Substitutions in a nanobody against a GYD domain-containing protein

Our target is a GYD domain-containing protein from Natrialbaceae: MPTYVTLWQYTQQGAQTIRESPERINRIEERFAEVGGELREFYMLMGRYDTITISEFPDDETAAQAILSVTEDGNVSSETSKAFSRESTRALLDGLP

Our starting nanobody, numbered sequentially along the chain, is: EVQLVESGGGLVQPGGSLRLSCAASGFTFEDFAMSWVRQAPGKGLEWIGRIDSDGDTEYNPSLKSLVTISRDNSKNTLYLQMNSLRAEDTATYYCARLSSVSGRAYYWGQGTTVTVSS

Every structure and outcome here is computed, not measured, and each effect comes from comparing predicted interfaces.

1. We begin in the nanobody's CDR3 loop, changing tyrosine 107 to glycine, and predicted affinity falls. Neither this mutant nor its parent, the starting design, can be placed reliably on the target, so contacts cannot tell us why.

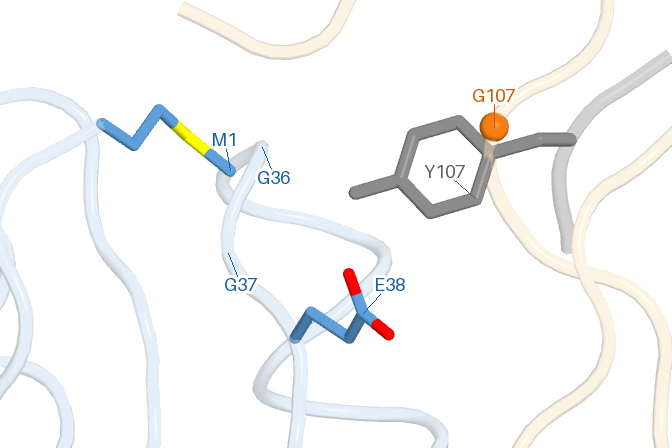
Tyrosine 107 to glycine, with the old side chain gray, the new residue orange, and target residues, including Gly36, Gly37 and Glu38, blue. In every panel, a dashed line is a polar contact in that particular model; the text counts only contacts that most of the models share.

2. Changing serine 100 to tryptophan, also in CDR3, is computed to be unfavorable. A small hydroxyl gives way to a bulky ring, but with both binding modes uncertain, we cannot point to a clash.

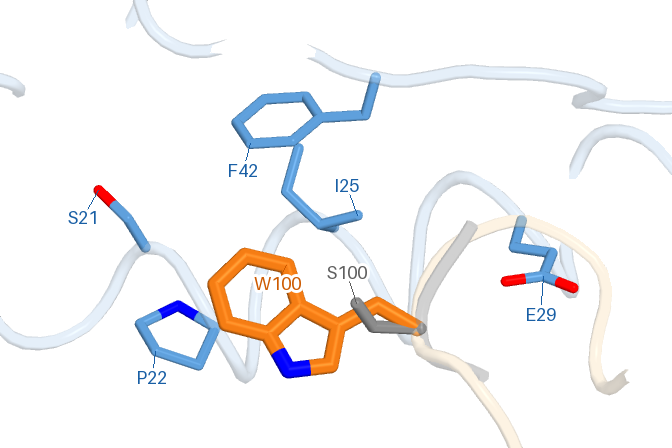
Serine 100 to tryptophan near target Ile25, Glu29 and Phe42, with the parent overlaid on the mutant's pose.

3. Next we take valine 101 to threonine, and the mutant comes out behind in the prediction. The substitution adds polarity while roughly keeping the shape, which hints at a hydrophobic preference, although the docking remains unresolved.

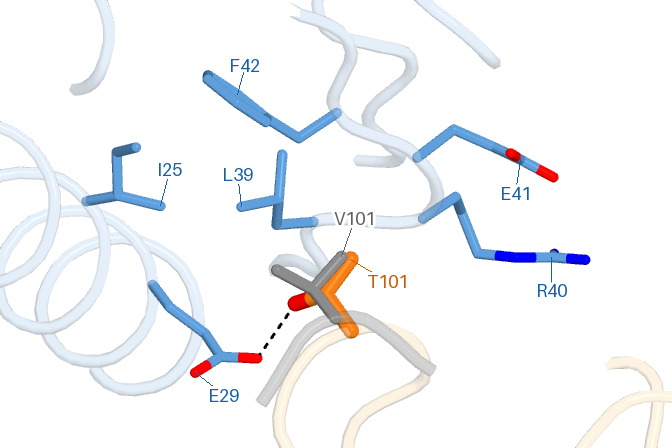
Valine 101 to threonine beside target Leu39, Arg40, Glu41 and Phe42.

4. This mutant combines arginine 97 to isoleucine, serine 100 to isoleucine and serine 102 to threonine. The modelled interaction gets weaker. We have no trustworthy contacts and cannot separate the substitutions. The starting design remains the parent.

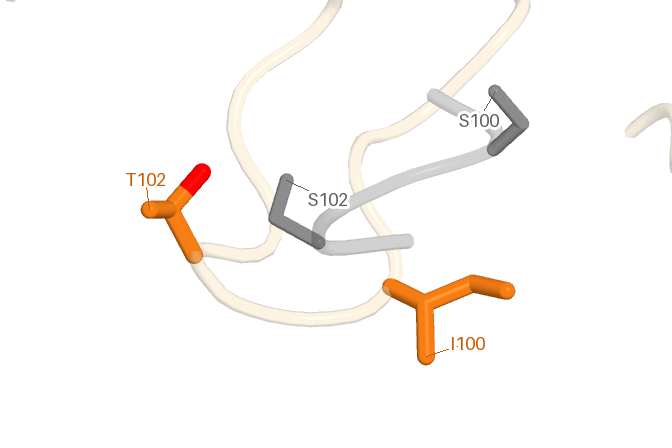
Serine 100 to isoleucine and serine 102 to threonine, with the parent overlaid on the mutant's pose and no target residue nearby.

5. In CDR1 we change phenylalanine 32 to arginine, and predicted affinity rises. The nanobody now has a well-defined placement, in which its Arg32 forms a salt bridge with target Glu38. It also lies near the target's positive Arg40, but the attraction apparently outweighs that repulsion. This mutant becomes the parent.

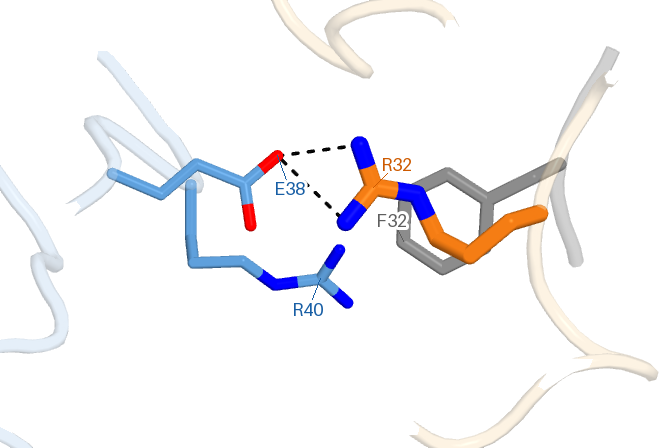
Phenylalanine 32 to arginine, with target Glu38 and Arg40.

6. Together, arginine 32 to isoleucine, tyrosine 106 to asparagine and tyrosine 107 to asparagine are expected to reduce affinity sharply. In the parent, Tyr106 hydrogen-bonds to target Glu29 and rests against the helix at Glu29, Glu30 and Ala33. The parent's Tyr107 hydrogen-bonds to the backbone of target Gly36 and Gly37. Without these rings and the Arg32 salt bridge, the nanobody no longer docks convincingly, though we cannot apportion the blame.

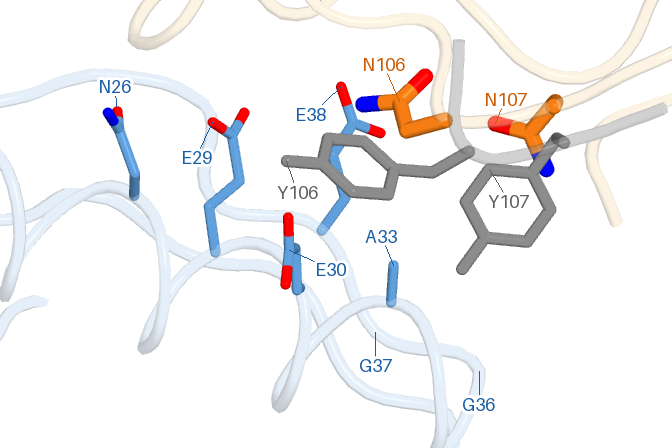
Tyrosine 106 to asparagine and tyrosine 107 to asparagine near target Glu29, Glu30, Ala33, Gly36 and Gly37.

7. With serine 99 to lysine, valine 101 to asparagine and serine 102 to isoleucine, the mutant comes out far behind in the prediction. Both of the parent's serines hydrogen-bond to target Glu29, while its valine lies against the target strand at Leu39, Arg40 and Glu41. The mutant's placement is uncertain, and lost hydroxyls, added bulk or poorer hydrophobic packing could each contribute.

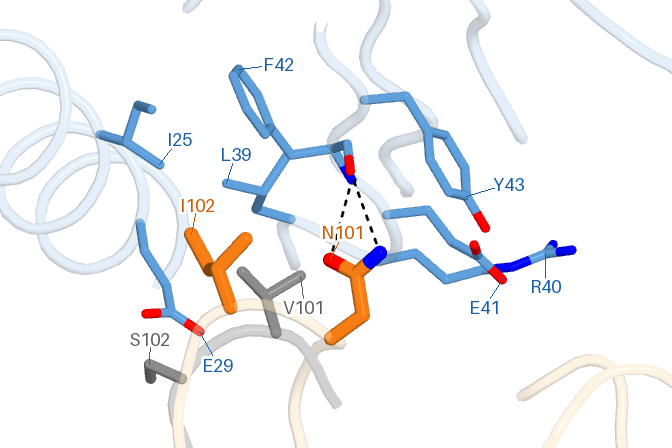
Valine 101 to asparagine and serine 102 to isoleucine beside target Glu29, Leu39, Arg40 and Glu41.

8. In CDR2, serine 53 to aspartate leaves predicted affinity about the same. Neither side chain keeps in contact with the target, which probably explains why the added charge matters so little. We keep the parent.

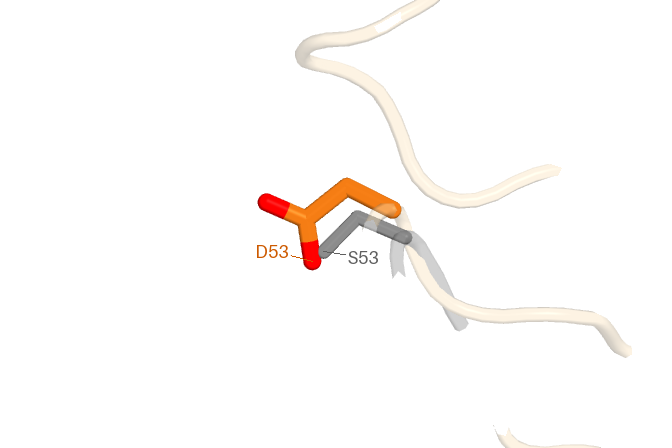
Serine 53 to aspartate, with no target residue in range.

9. We change arginine 32 to methionine, and the modelled interaction weakens. Methionine is long and flexible but uncharged, so it cannot form the salt bridge to target Glu38, and the docking becomes doubtful. Length alone seems insufficient.

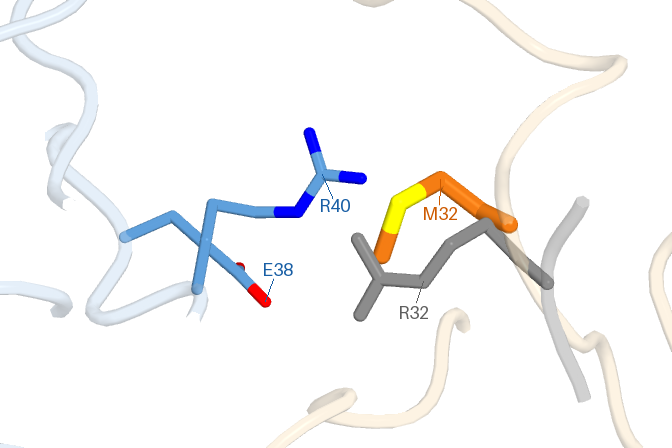
Arginine 32 to methionine, with target Glu38 and Arg40.

10. Glutamate 58 to aspartate, in CDR2, is computed to be roughly neutral. The side chain shortens and keeps its charge, and neither version steadily engages the target. The parent stays as it is.

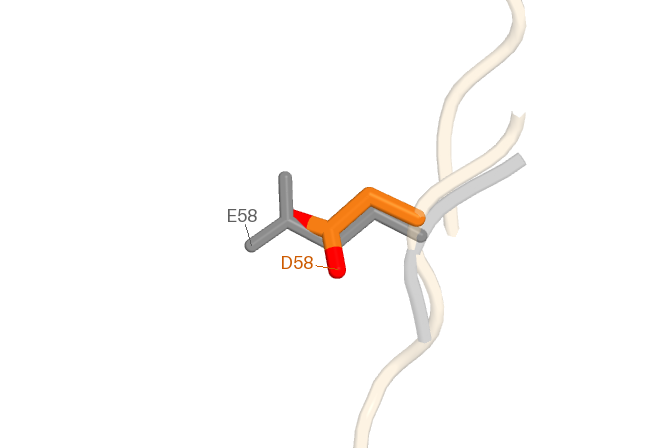
Glutamate 58 to aspartate, with no target residue close enough to show.

11. Now we combine arginine 32 to glutamine, serine 100 to threonine and tyrosine 107 to glycine. Predicted affinity falls steeply. The nanobody gives up a charge that pairs with target Glu38 and the side chain that reaches target Gly36 and Gly37. Its Ser100, which hydrogen-bonds to the backbone of target Arg40, gains a methyl group. No dependable binding mode remains, and the individual effects are unknown.

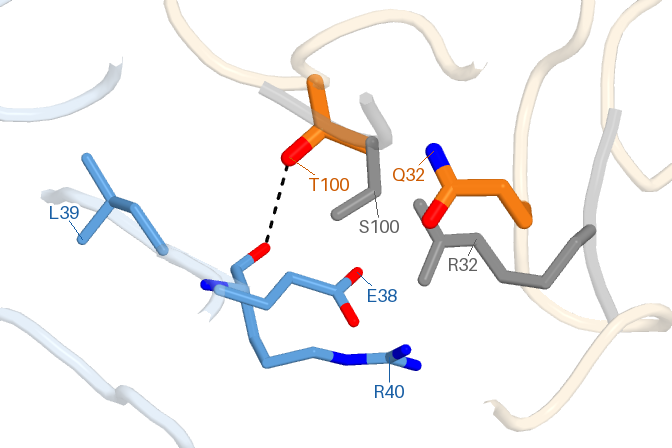
Serine 100 to threonine and arginine 32 to glutamine near target Glu38, Leu39 and Arg40.

12. Serine 99 to isoleucine, on its own, is computed to be strongly unfavorable. Isoleucine cannot make serine's hydrogen bond to target Glu29, and the complex becomes poorly defined. The cause could be the missing bond or the crowding from a branched side chain.

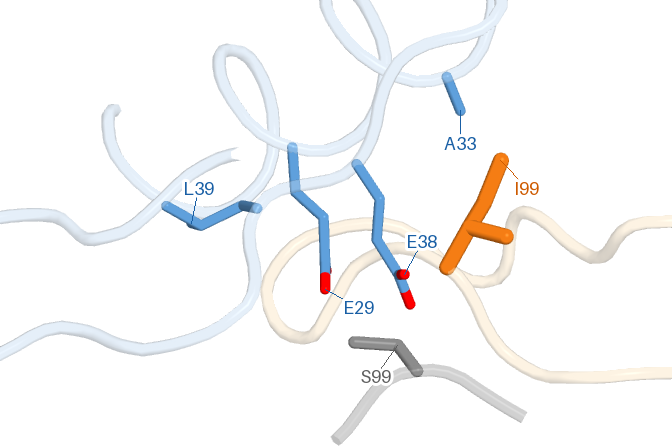
Serine 99 to isoleucine, overlaid on the parent's pose, near target Glu29, Ala33, Glu38 and Leu39.

13. When we take arginine 32 to glycine, the modelled interaction gets much weaker. The salt bridge to target Glu38 disappears, along with any reliable placement. Phenylalanine, methionine and glycine all trail arginine, suggesting that its charge matters. Glycine's larger penalty may reflect lost bulk or a looser loop.

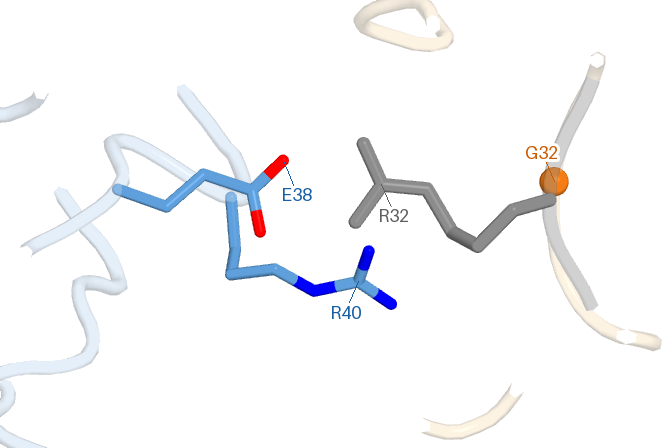
Arginine 32 to glycine, overlaid on the parent's pose, with target Glu38 and Arg40.

14. This mutant combines glutamate 58 to aspartate, serine 99 to glycine and tyrosine 106 to leucine. It comes out ahead in the prediction. The nanobody's Asp58 makes no lasting contact, and its Gly99 only grazes target Glu29. Leucine lacks tyrosine's hydrogen bond but still covers target Glu29, Glu30 and Ala33. Nearby, the nanobody's Ser100 trades its bond to the backbone of target Arg40 for packing against that residue, and gains hydrogen bonds to target Glu38 and, through its own backbone, Glu29. The nanobody's Val101 loses touch with target Arg40, and its Tyr107 loses the bond to target Gly36. Glycine may let the loop resettle, but no substitution is isolated here. All three pass into the new parent.

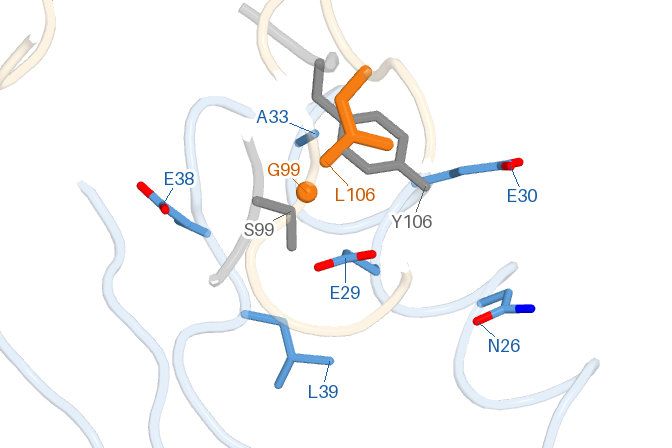
Tyrosine 106 to leucine and serine 99 to glycine beside target Glu29, Glu30 and Ala33.

15. Changing leucine 106 back to tyrosine is expected to reduce affinity. Tyrosine keeps the helix packing and adds hydrogen bonds to target Glu29 and the backbone of target Asn26, while the nanobody's Ser100 backbone gains one to target Glu38. However, the nanobody's Arg104 loses its salt bridge to target Glu30, which may outweigh those gains. Extra hydrogen bonds need not improve a design, and we keep leucine.

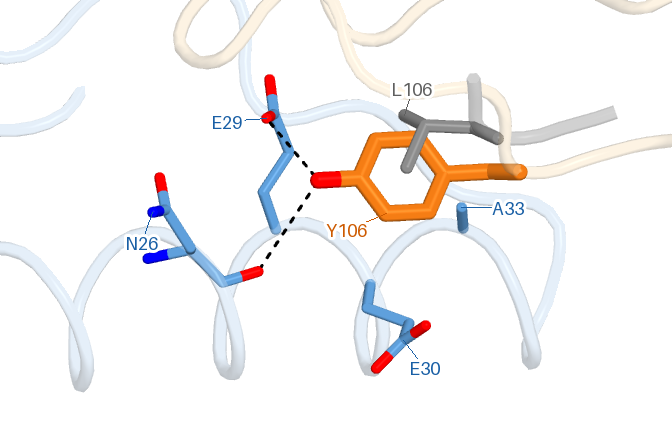
Leucine 106 to tyrosine, with target Asn26, Glu29, Glu30 and Ala33.

16. We change glycine 99 to lysine, and predicted affinity drops sharply. Glycine just brushes target Glu29, so a positive charge might look attractive, yet the mutant finds no convincing placement. With isoleucine also unfavorable here and glycine tolerated, size seems to matter more than charge or a hydroxyl.

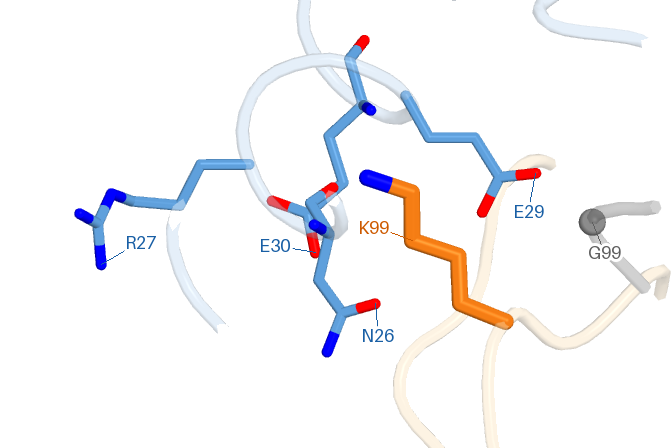
Glycine 99 to lysine, overlaid on the parent's pose, near target Asn26, Arg27, Glu29 and Glu30.

17. With valine 101 to isoleucine, the modelled interaction gets weaker. Both residues hydrogen-bond through their backbone to target Glu29 and touch target Leu39 and Glu41. Isoleucine, however, leans on target Glu29 and loses target Phe42, while the nanobody's Arg104 loses its salt bridge to target Glu23. The extra carbon probably shifts a closely fitted loop, so valine stays.

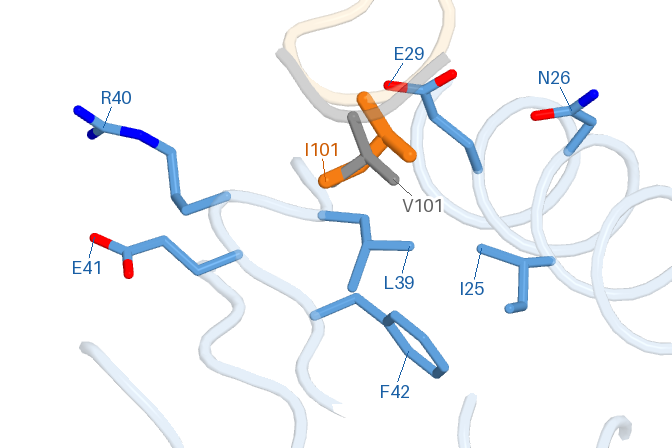
Valine 101 to isoleucine beside target Glu29, Leu39, Glu41 and Phe42.

18. Arginine 97 to valine, glycine 99 to arginine and serine 102 to lysine are together computed to be highly unfavorable. In the parent, Arg97 forms a salt bridge with target Glu38. The parent's Ser102 rests on target Asn26 and hydrogen-bonds to target Glu29 through both backbone and side chain. The mutant cannot be docked with confidence. Losing the bridge and crowding the small positions are plausible causes that we cannot separate.

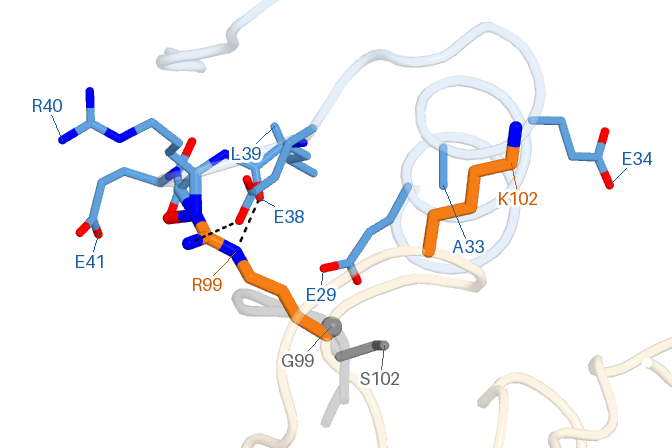
Glycine 99 to arginine and serine 102 to lysine near target Glu29, Ala33, Glu38 and Leu39.

19. We change tyrosine 107 to tryptophan, and predicted affinity rises substantially. In the current parent, tyrosine lies against target Ala33 and hydrogen-bonds to its backbone. Tryptophan gives up that bond but spans target Ala33 and Glu38, and the nanobody's Ser100 gains a hydrogen bond to target Arg40. The broader ring probably covers the surface between helix and strand more fully. We keep this substitution.

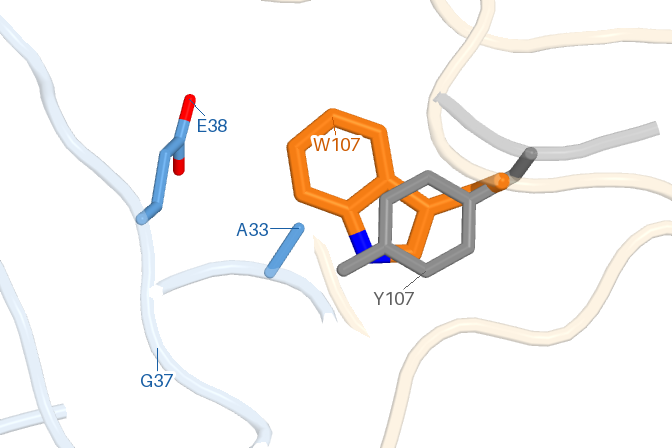
Tyrosine 107 to tryptophan, with target Ala33, Gly37 and Glu38.

That mutant is the best design overall, far ahead of the start in the prediction. It carries phenylalanine 32 to arginine, glutamate 58 to aspartate, serine 99 to glycine, tyrosine 106 to leucine and tyrosine 107 to tryptophan.

Its sequence is: EVQLVESGGGLVQPGGSLRLSCAASGFTFEDRAMSWVRQAPGKGLEWIGRIDSDGDTDYNPSLKSLVTISRDNSKNTLYLQMNSLRAEDTATYYCARLGSVSGRALWWGQGTTVTVSS

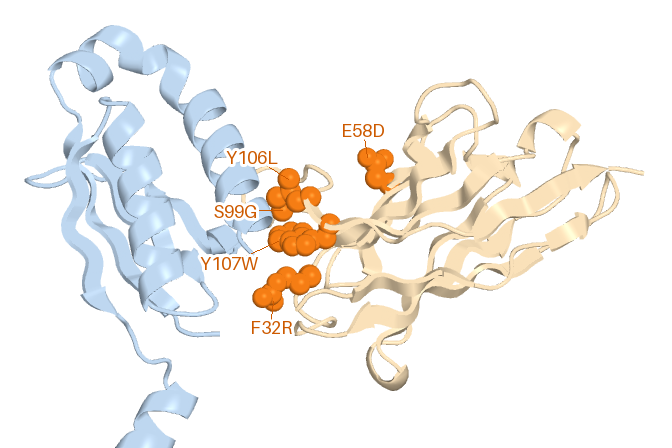
The whole final complex, with the target pale blue, the nanobody pale orange, and side chains that differ from the start as orange spheres.

So what does this target want? The predictions favor a binder that meets its acidic helix and neighboring strand mainly through CDR3, with help from CDR1. Well-placed arginines supply the charge: the nanobody's Arg32 and Arg97 pair with target Glu38, and its Arg104 with target Glu23 and Glu30. Of these, only Arg32 is tested alone.

Within CDR3, the predictions favor small residues at Gly99, Ser100 and Ser102, where the serines and the loop's backbone provide hydrogen bonds to target Glu29, Glu38 and Arg40. They also favor fitted hydrophobic side chains: valine at 101 against target Leu39, Glu41 and Phe42, leucine at 106 on the helix, and tryptophan at 107 across target Ala33 and Glu38. The substitutions tried at nanobody positions 53 and 58 make little difference.

On these predictions, we should avoid removing the nanobody's charge at 32, making 101 larger or more polar, and putting bulk at 99 or 100. At 99, that holds even for a positive side chain that seems to suit this acidic surface.